A leucine on a helix near the target's N-terminus meets both helices of the starting binder, with loops spreading the site to either side. The target is a DUF3768 domain-containing protein from Stappiaceae, possibly one domain of it, and the binder is a 66-residue minibinder.

Target: MPDDDDYKMTPEALALLIGLKPSRERPRQYIVENVPDEERPEAIAQINDIFRNTLIGGRAFITQGIQALPEEDQAKIVDAVRTFRDFRKGDDPHGERDFGWFMFGTEKIYWKIDYYEDDQMEAGAEDPLVPKTYRVLTIMTGEEY

Starting binder: SKEELKEEIKRLSERFKELAKELNKYIEEWFKTGSEEAYEKMFEIAEEMKETLAKLKEAREKYAAQ

In silico complex, binder last:
Amino acid sequence: MPDDDDYKMTPEALALLIGLKPSRERPRQYIVENVPDEERPEAIAQINDIFRNTLIGGRAFITQGIQALPEEDQAKIVDAVRTFRDFRKGDDPHGERDFGWFMFGTEKIYWKIDYYEDDQMEAGAEDPLVPKTYRVLTIMTGEEY
Amino acid sequence: SKEELKEEIKRLSERFKELAKELNKYIEEWFKTGSEEAYEKMFEIAEEMKETLAKLKEAREKYAAQ
Repeated sequence: MPDDDDYKMTPEALALLIGLKPSRERPRQYIVENVPDEERPEAIAQINDIFRNTLIGGRAFITQGIQALPEEDQAKIVDAVRTFRDFRKGDDPHGERDFGWFMFGTEKIYWKIDYYEDDQMEAGAEDPLVPKTYRVLTIMTGEEY
Repeated sequence: SKEELKEEIKRLSERFKELAKELNKYIEEWFKTGSEEAYEKMFEIAEEMKETLAKLKEAREKYAAQ
């Protein structure tokens, strides 16, 4: 699950992982400036996939409703979120892969990724494609959604 | 077996972390010097990281299915 700060992904590393070339001239702006508008959703989605699978670039939380379940069930729910693939257009209309839900028994489980300017989580980020954006994955019950 | 997959997931996760540290090292060297060798290493490591991530995703799916 979450690791120490030794794993912080640099903007250039993230660019490489989503198929972009980093630039020595303008490294902080390169991704934003060189991703055409029509390609932005998939670029964001690839970063979100990396984050959901590794937690690199942010943090995960499970809500009290999830924590109230047996630990074995909590683990299964977390695994289901990590392997989630069922992105439907009605649930993911922009193709950014930042939200999903599934059934666990009779319970509806939701997950979502929110974007913040930094790890203080006080101000929302305006552009999820900016590499320094801090991501927060939240896993919750349908009643908590 | 489920235990074998759990060990595989752990191994792949650790490998991904190791590769990320190596990538950051060569990115920093490239920024400082413009070394073509560092630039080449950056892409080599990034490719191995993508392969490792794909294997990690597959192992997690198999583990969840058991």

Nothing here is measured in a lab: structures and outcomes alike are computed. Each design changes the baseline, the best binder so far.

## Design 1: R60I

Binder R60, on the second helix, hydrogen-bonds to the backbone of target N53 and rests against the like-charged R82. R60I is predicted to make the binder stickier and becomes the baseline. Isoleucine packs on target D79, R82 and T83, and shedding charge repulsion for nonpolar contact probably outweighs the lost bond.

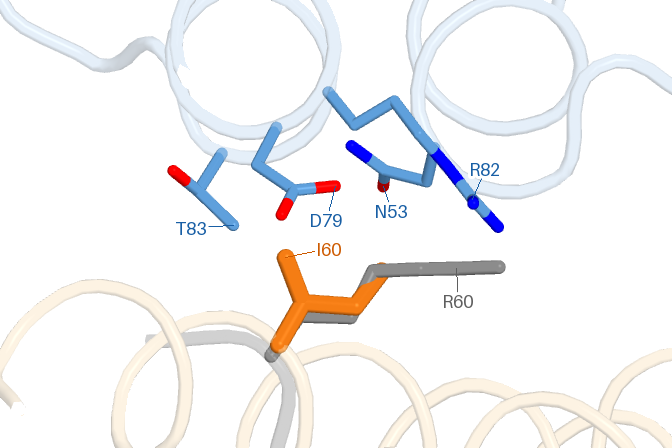
R60I beside target N53, D79, R82 and T83, with the old side chain gray, the new one orange and target residues blue. Only one of the repeated predictions is pictured each time, with dashes for its possible hydrogen bonds; some don't hold up in repeat predictions, and the text doesn't count them.

## Design 2: I27R

Binder I27, on the first helix, lies against target E12 and A13. I27R underperforms the baseline in predicted binding. Arginine forms a salt bridge with target E12 but leaves A13 and nears the positive R28, while binder N24 loses its bond to target T10. The salt bridge apparently cannot cover those costs.

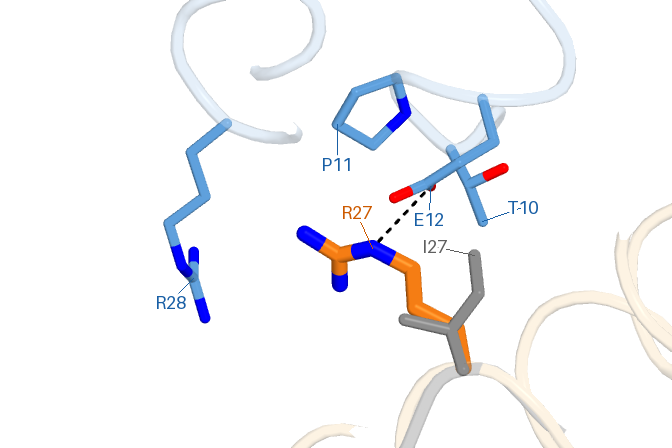
I27R with target T10, E12 and R28, the old binder laid onto the new pose.

## Design 3: F31Y

Binder F31 touches target E12, R24 and P27, and its backbone hydrogen-bonds to R24. F31Y is likely on par with the baseline in modelled affinity and is not kept. Tyrosine retains the backbone bond and target P27, and its hydroxyl seems to add nothing.

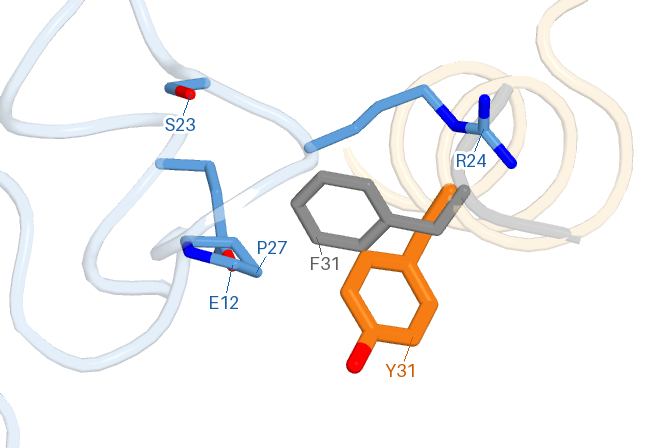
F31Y near target E12, S23, R24 and P27.

## Design 4: W30R+L53W

Binder W30 covers target P22, S23 and R24, with a backbone bond to R24; binder L53 grazes target I50, N53 and T54. In the model, W30R+L53W appears to leave the binder worse at binding. Arginine only brushes target R24, while the new tryptophan meets target D49, I50 and N53. Losing the loop contacts is a plausible cause, but the changes are not separated.

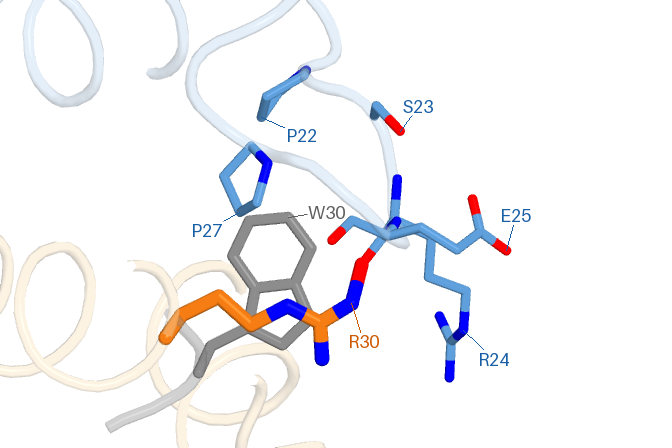
W30R along target P22, S23, R24 and P27.

## Design 5: I60Q

Binder I60 sits against target D79, R82 and T83. I60Q renders the binder less sticky in the prediction. Glutamine hydrogen-bonds to target N53 but keeps only T83 of the earlier partners, suggesting that nonpolar packing is worth more here.

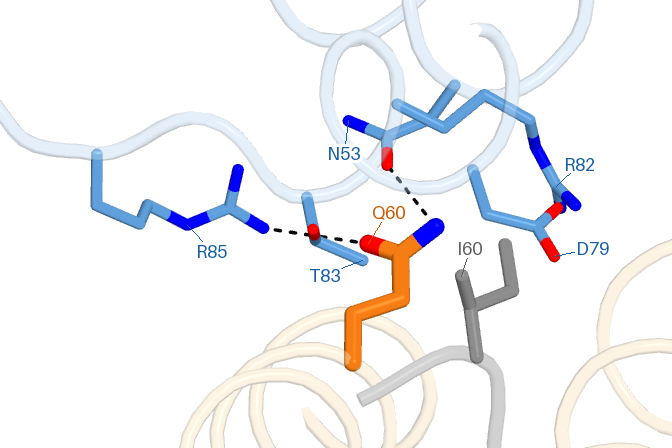
I60Q among target N53, D79, R82 and T83.

## Design 6: K57F

Binder K57, on the second helix, leans on target N53. K57F falls short of the baseline in predicted binding. The model cannot place this design reliably, so its contacts offer no explanation.

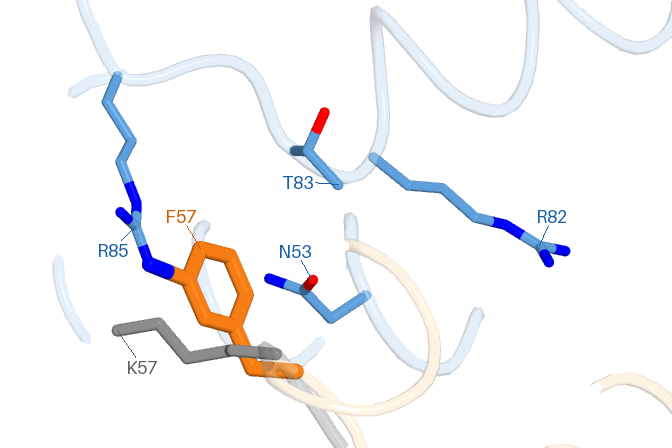
K57F near target N53, R82, T83 and R85.

## Design 7: M42V

Binder M42 reaches from the second helix to target L16. With M42V, predicted binding is likely looser. Valine hardly reaches that leucine, and binder W30 loses target S23 and its backbone bond to R24. Methionine's length may support both patches.

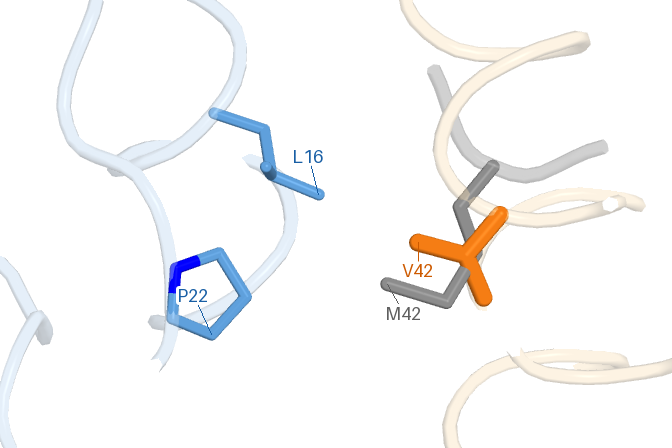
M42V with target L16 and P22.

## Design 8: A20L

Binder A20, on the first helix, touches only target Y7. In the model, A20L leaves the binder far better at binding, and it joins the baseline. Leucine spans target Y7, K8 and M9, and binder N24 regains a bond to the backbone of target K8. The larger side chain probably fills empty space and steadies this loop.

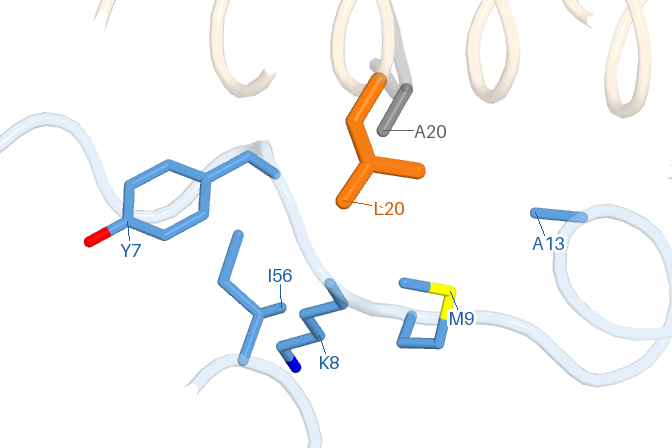
A20L with target Y7, K8, M9 and I56.

## Design 9: Y63D

Binder Y63, near the C-terminus, skims target D79. Y63D is predicted to make the binder stickier and is carried forward. Aspartate sits near the like-charged target D79, which should be unfavorable. Binder L53 gains contact with target T54, but the contacts do not really explain the result.

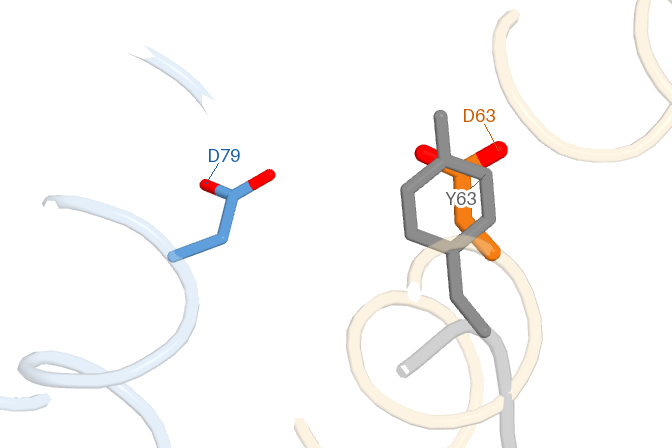
Y63D next to target D79.

## Design 10: I60N

Binder I60 now rests on target D79 and T83. I60N underperforms the baseline in computed binding. Asparagine trades that packing for a hydrogen bond to target R82. As with glutamine, a polar bond seems a poor substitute.

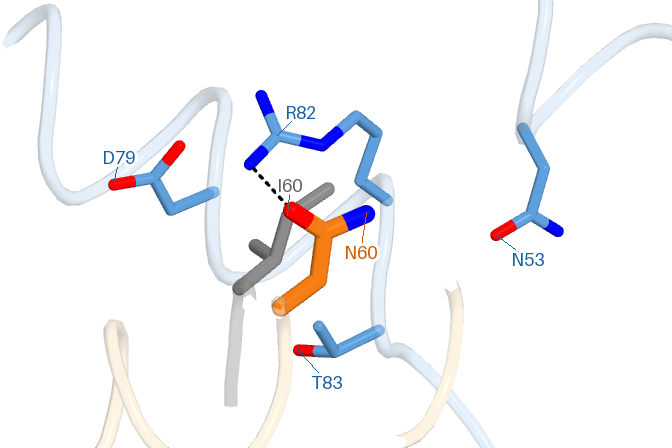
I60N among target N53, D79, R82 and T83.

## Design 11: L20V

Binder L20 lies along target Y7, K8 and M9. With L20V, the binder is predicted to be far looser. Valine touches only target Y7, as alanine did, so being hydrophobic is apparently insufficient without leucine's reach.

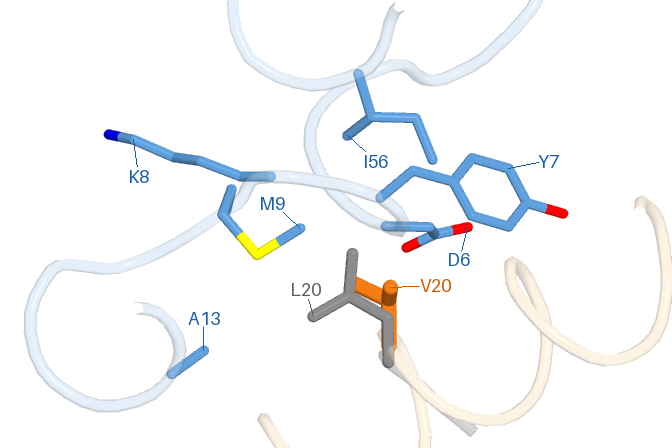
L20V with target Y7, K8, M9 and I56.

## Design 12: L53H

Binder L53 contacts target N53 and T54. L53H appears to leave the modelled binder worse at binding. Histidine touches target I50 and hydrogen-bonds to N53 but gives up T54. The bond may not repay moving a polar ring out of water.

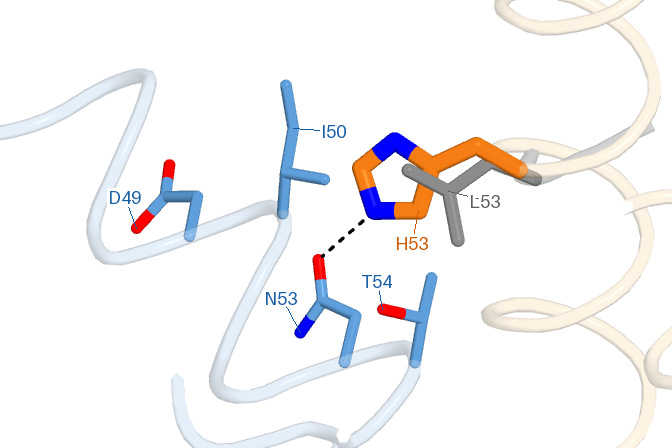
L53H near target I50, N53 and T54.

## Design 13: L20H

Binder L20 still covers target Y7, K8 and M9. L20H renders the binder far less sticky in the prediction. Histidine keeps target M9 and bonds to the backbone of T10 but leaves Y7 and K8, and binder N24 loses its bond to target K8. A flat, polar ring probably fits this loop poorly.

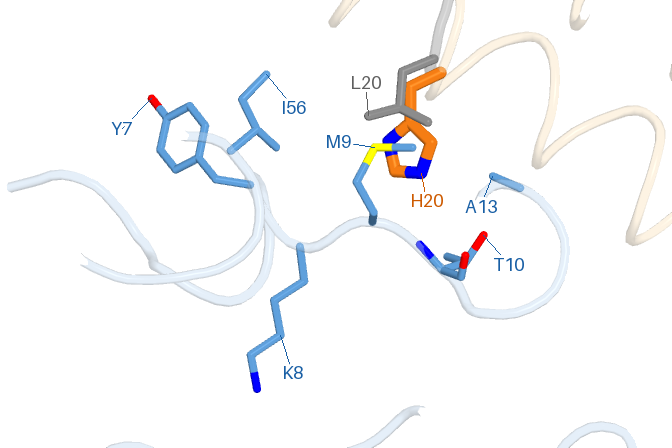
L20H with target Y7, K8, M9 and T10.

## Design 14: L23I+M49V

Binder L23 packs against target A13 and L16, and binder M49 against target L17. L23I+M49V trails the baseline by a wide margin in predicted binding. Isoleucine keeps target L16 but loses A13, valine still meets L17, and binder L20 slips off target K8. Branching next to the backbone may spoil the fit, though neither change can be singled out.

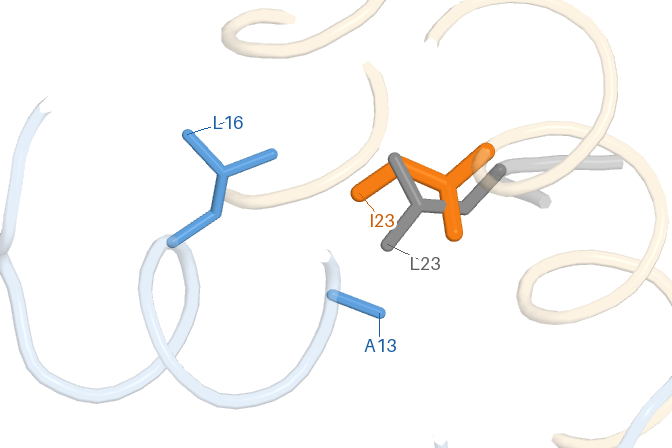
L23I facing target A13 and L16.

## Design 15: I27H+Y39D

Binder I27 rests on target E12 and A13, while binder Y39 lightly brushes target K21. With I27H+Y39D, modelled binding is likely far looser. Histidine hydrogen-bonds to target E12 but leaves A13, and aspartate forms a salt bridge with target R24. Binder L23 loses target L16, and binder W30 loses target P22 and S23. Together, the new polar pairs seem to come at the expense of nonpolar packing.

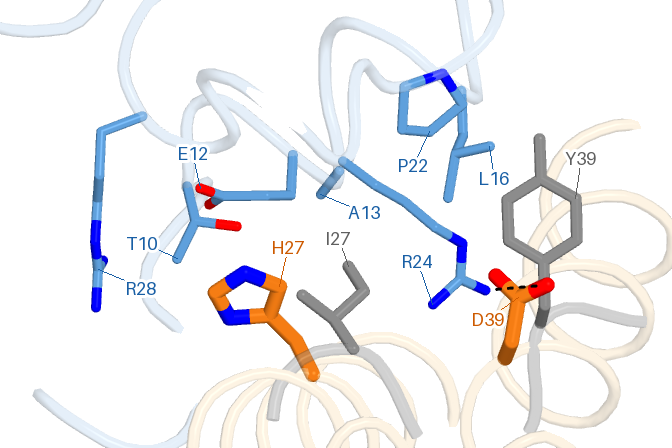
I27H+Y39D with target E12, A13, L16, P22 and R24.

## Design 16: I60L

Binder I60 touches target D79 and T83. In the model, I60L appears to leave binding no better or worse, and isoleucine stays. Leucine covers target D79, R82 and T83, suggesting that nonpolar character matters more here than exact branching.

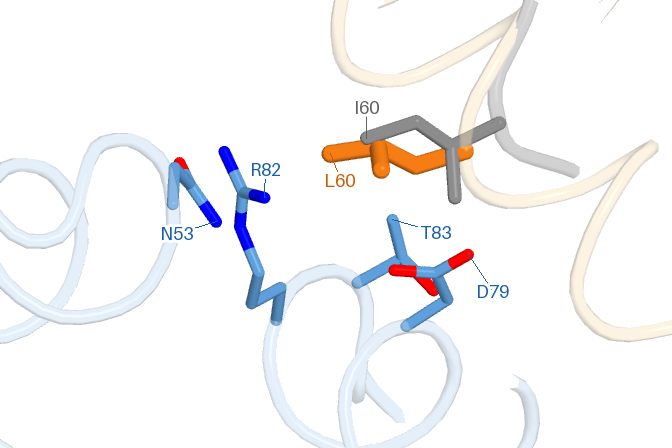
I60L among target N53, D79, R82 and T83.

## Design 17: Y39Q

Binder Y39 makes only glancing contact with target K21. Y39Q is predicted to make the binder less sticky. Glutamine finds no stable partner, and binder L53 loses target T54. These small differences do not clearly account for the drop.

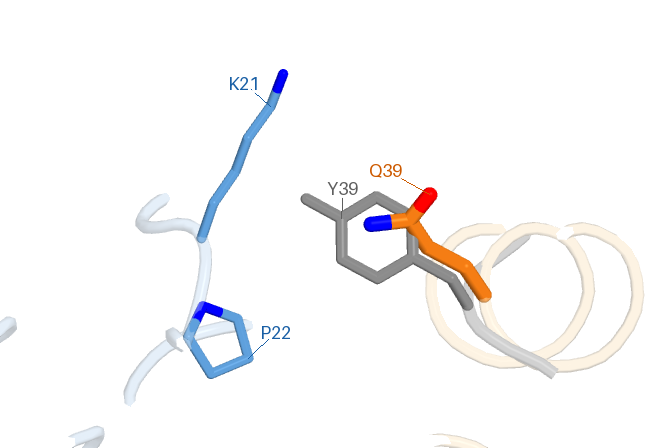
Y39Q near target K21 and P22.

## Design 18: K57M+A64I

Binder K57 lies against target N53, while binder A64 has no lasting target contact. K57M+A64I outperforms the baseline in predicted binding and is kept. Methionine retains target N53 and adds T83, and isoleucine reaches target D79 and A80. The pair probably extends the nonpolar patch around binder I60, though the share of each change is unknown.

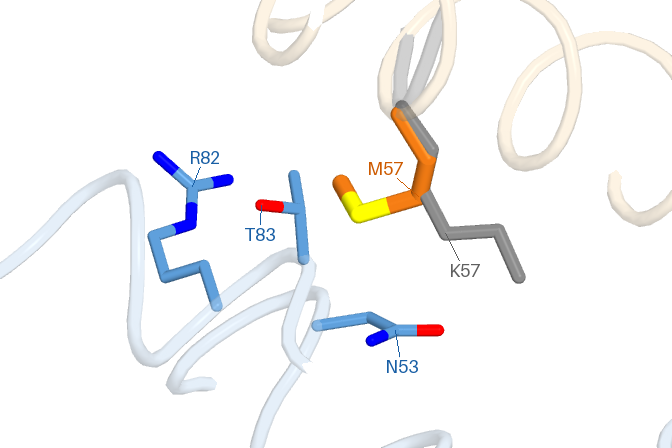
K57M with target N53, R82 and T83.

## The resulting binder

The best design carries A20L+K57M+R60I+Y63D+A64I. It is predicted to bind far better than the starting binder, with a confidently modelled interface.

Final binder: SKEELKEEIKRLSERFKELLKELNKYIEEWFKTGSEEAYEKMFEIAEEMKETLAKLMEAIEKDIAQ

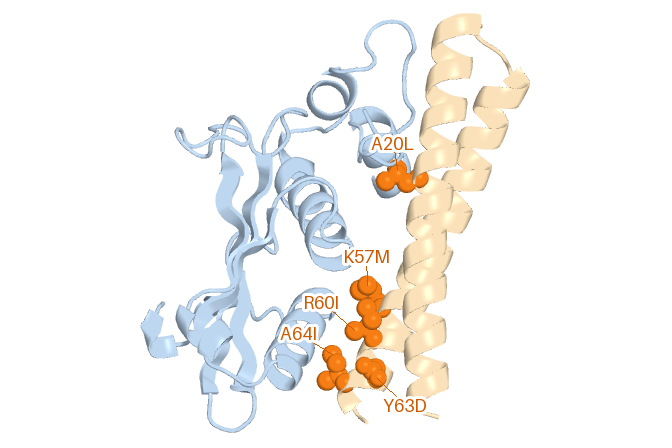
The final complex, with the target pale blue, the binder pale orange and side chains that differ from the start as orange spheres.

## What this target wants

At the target's Y7–M9 loop, the predictions strongly favor leucine at binder position 20; alanine and valine seem too short, and histidine too polar. Beside it, binder N24 hydrogen-bonds to target K8 and T10.

Around target A13, L16 and L17, they favor keeping the binder's nonpolar L23, I27, M42 and M49, although 23 and 49 are only changed together. Binder W30 and F31 hold the target's P22–P27 loop, with tyrosine tolerated at 31. Binder Y39 is worth retaining despite its slight contact.

Toward target N53, T54 and the D79–T83 helix, the predictions favor leucine at binder 53, isoleucine or leucine at 60, and M57 with I64 as a pair. Aspartate is preferred to tyrosine at binder 63, for unclear reasons.

They disfavor valine at binder 42, phenylalanine at 57, and arginine at 27 or 60, where it approaches a target arginine. Above all, they weigh against giving up nonpolar packing for a new hydrogen bond or salt bridge, a trade that lowers predicted binding across this site.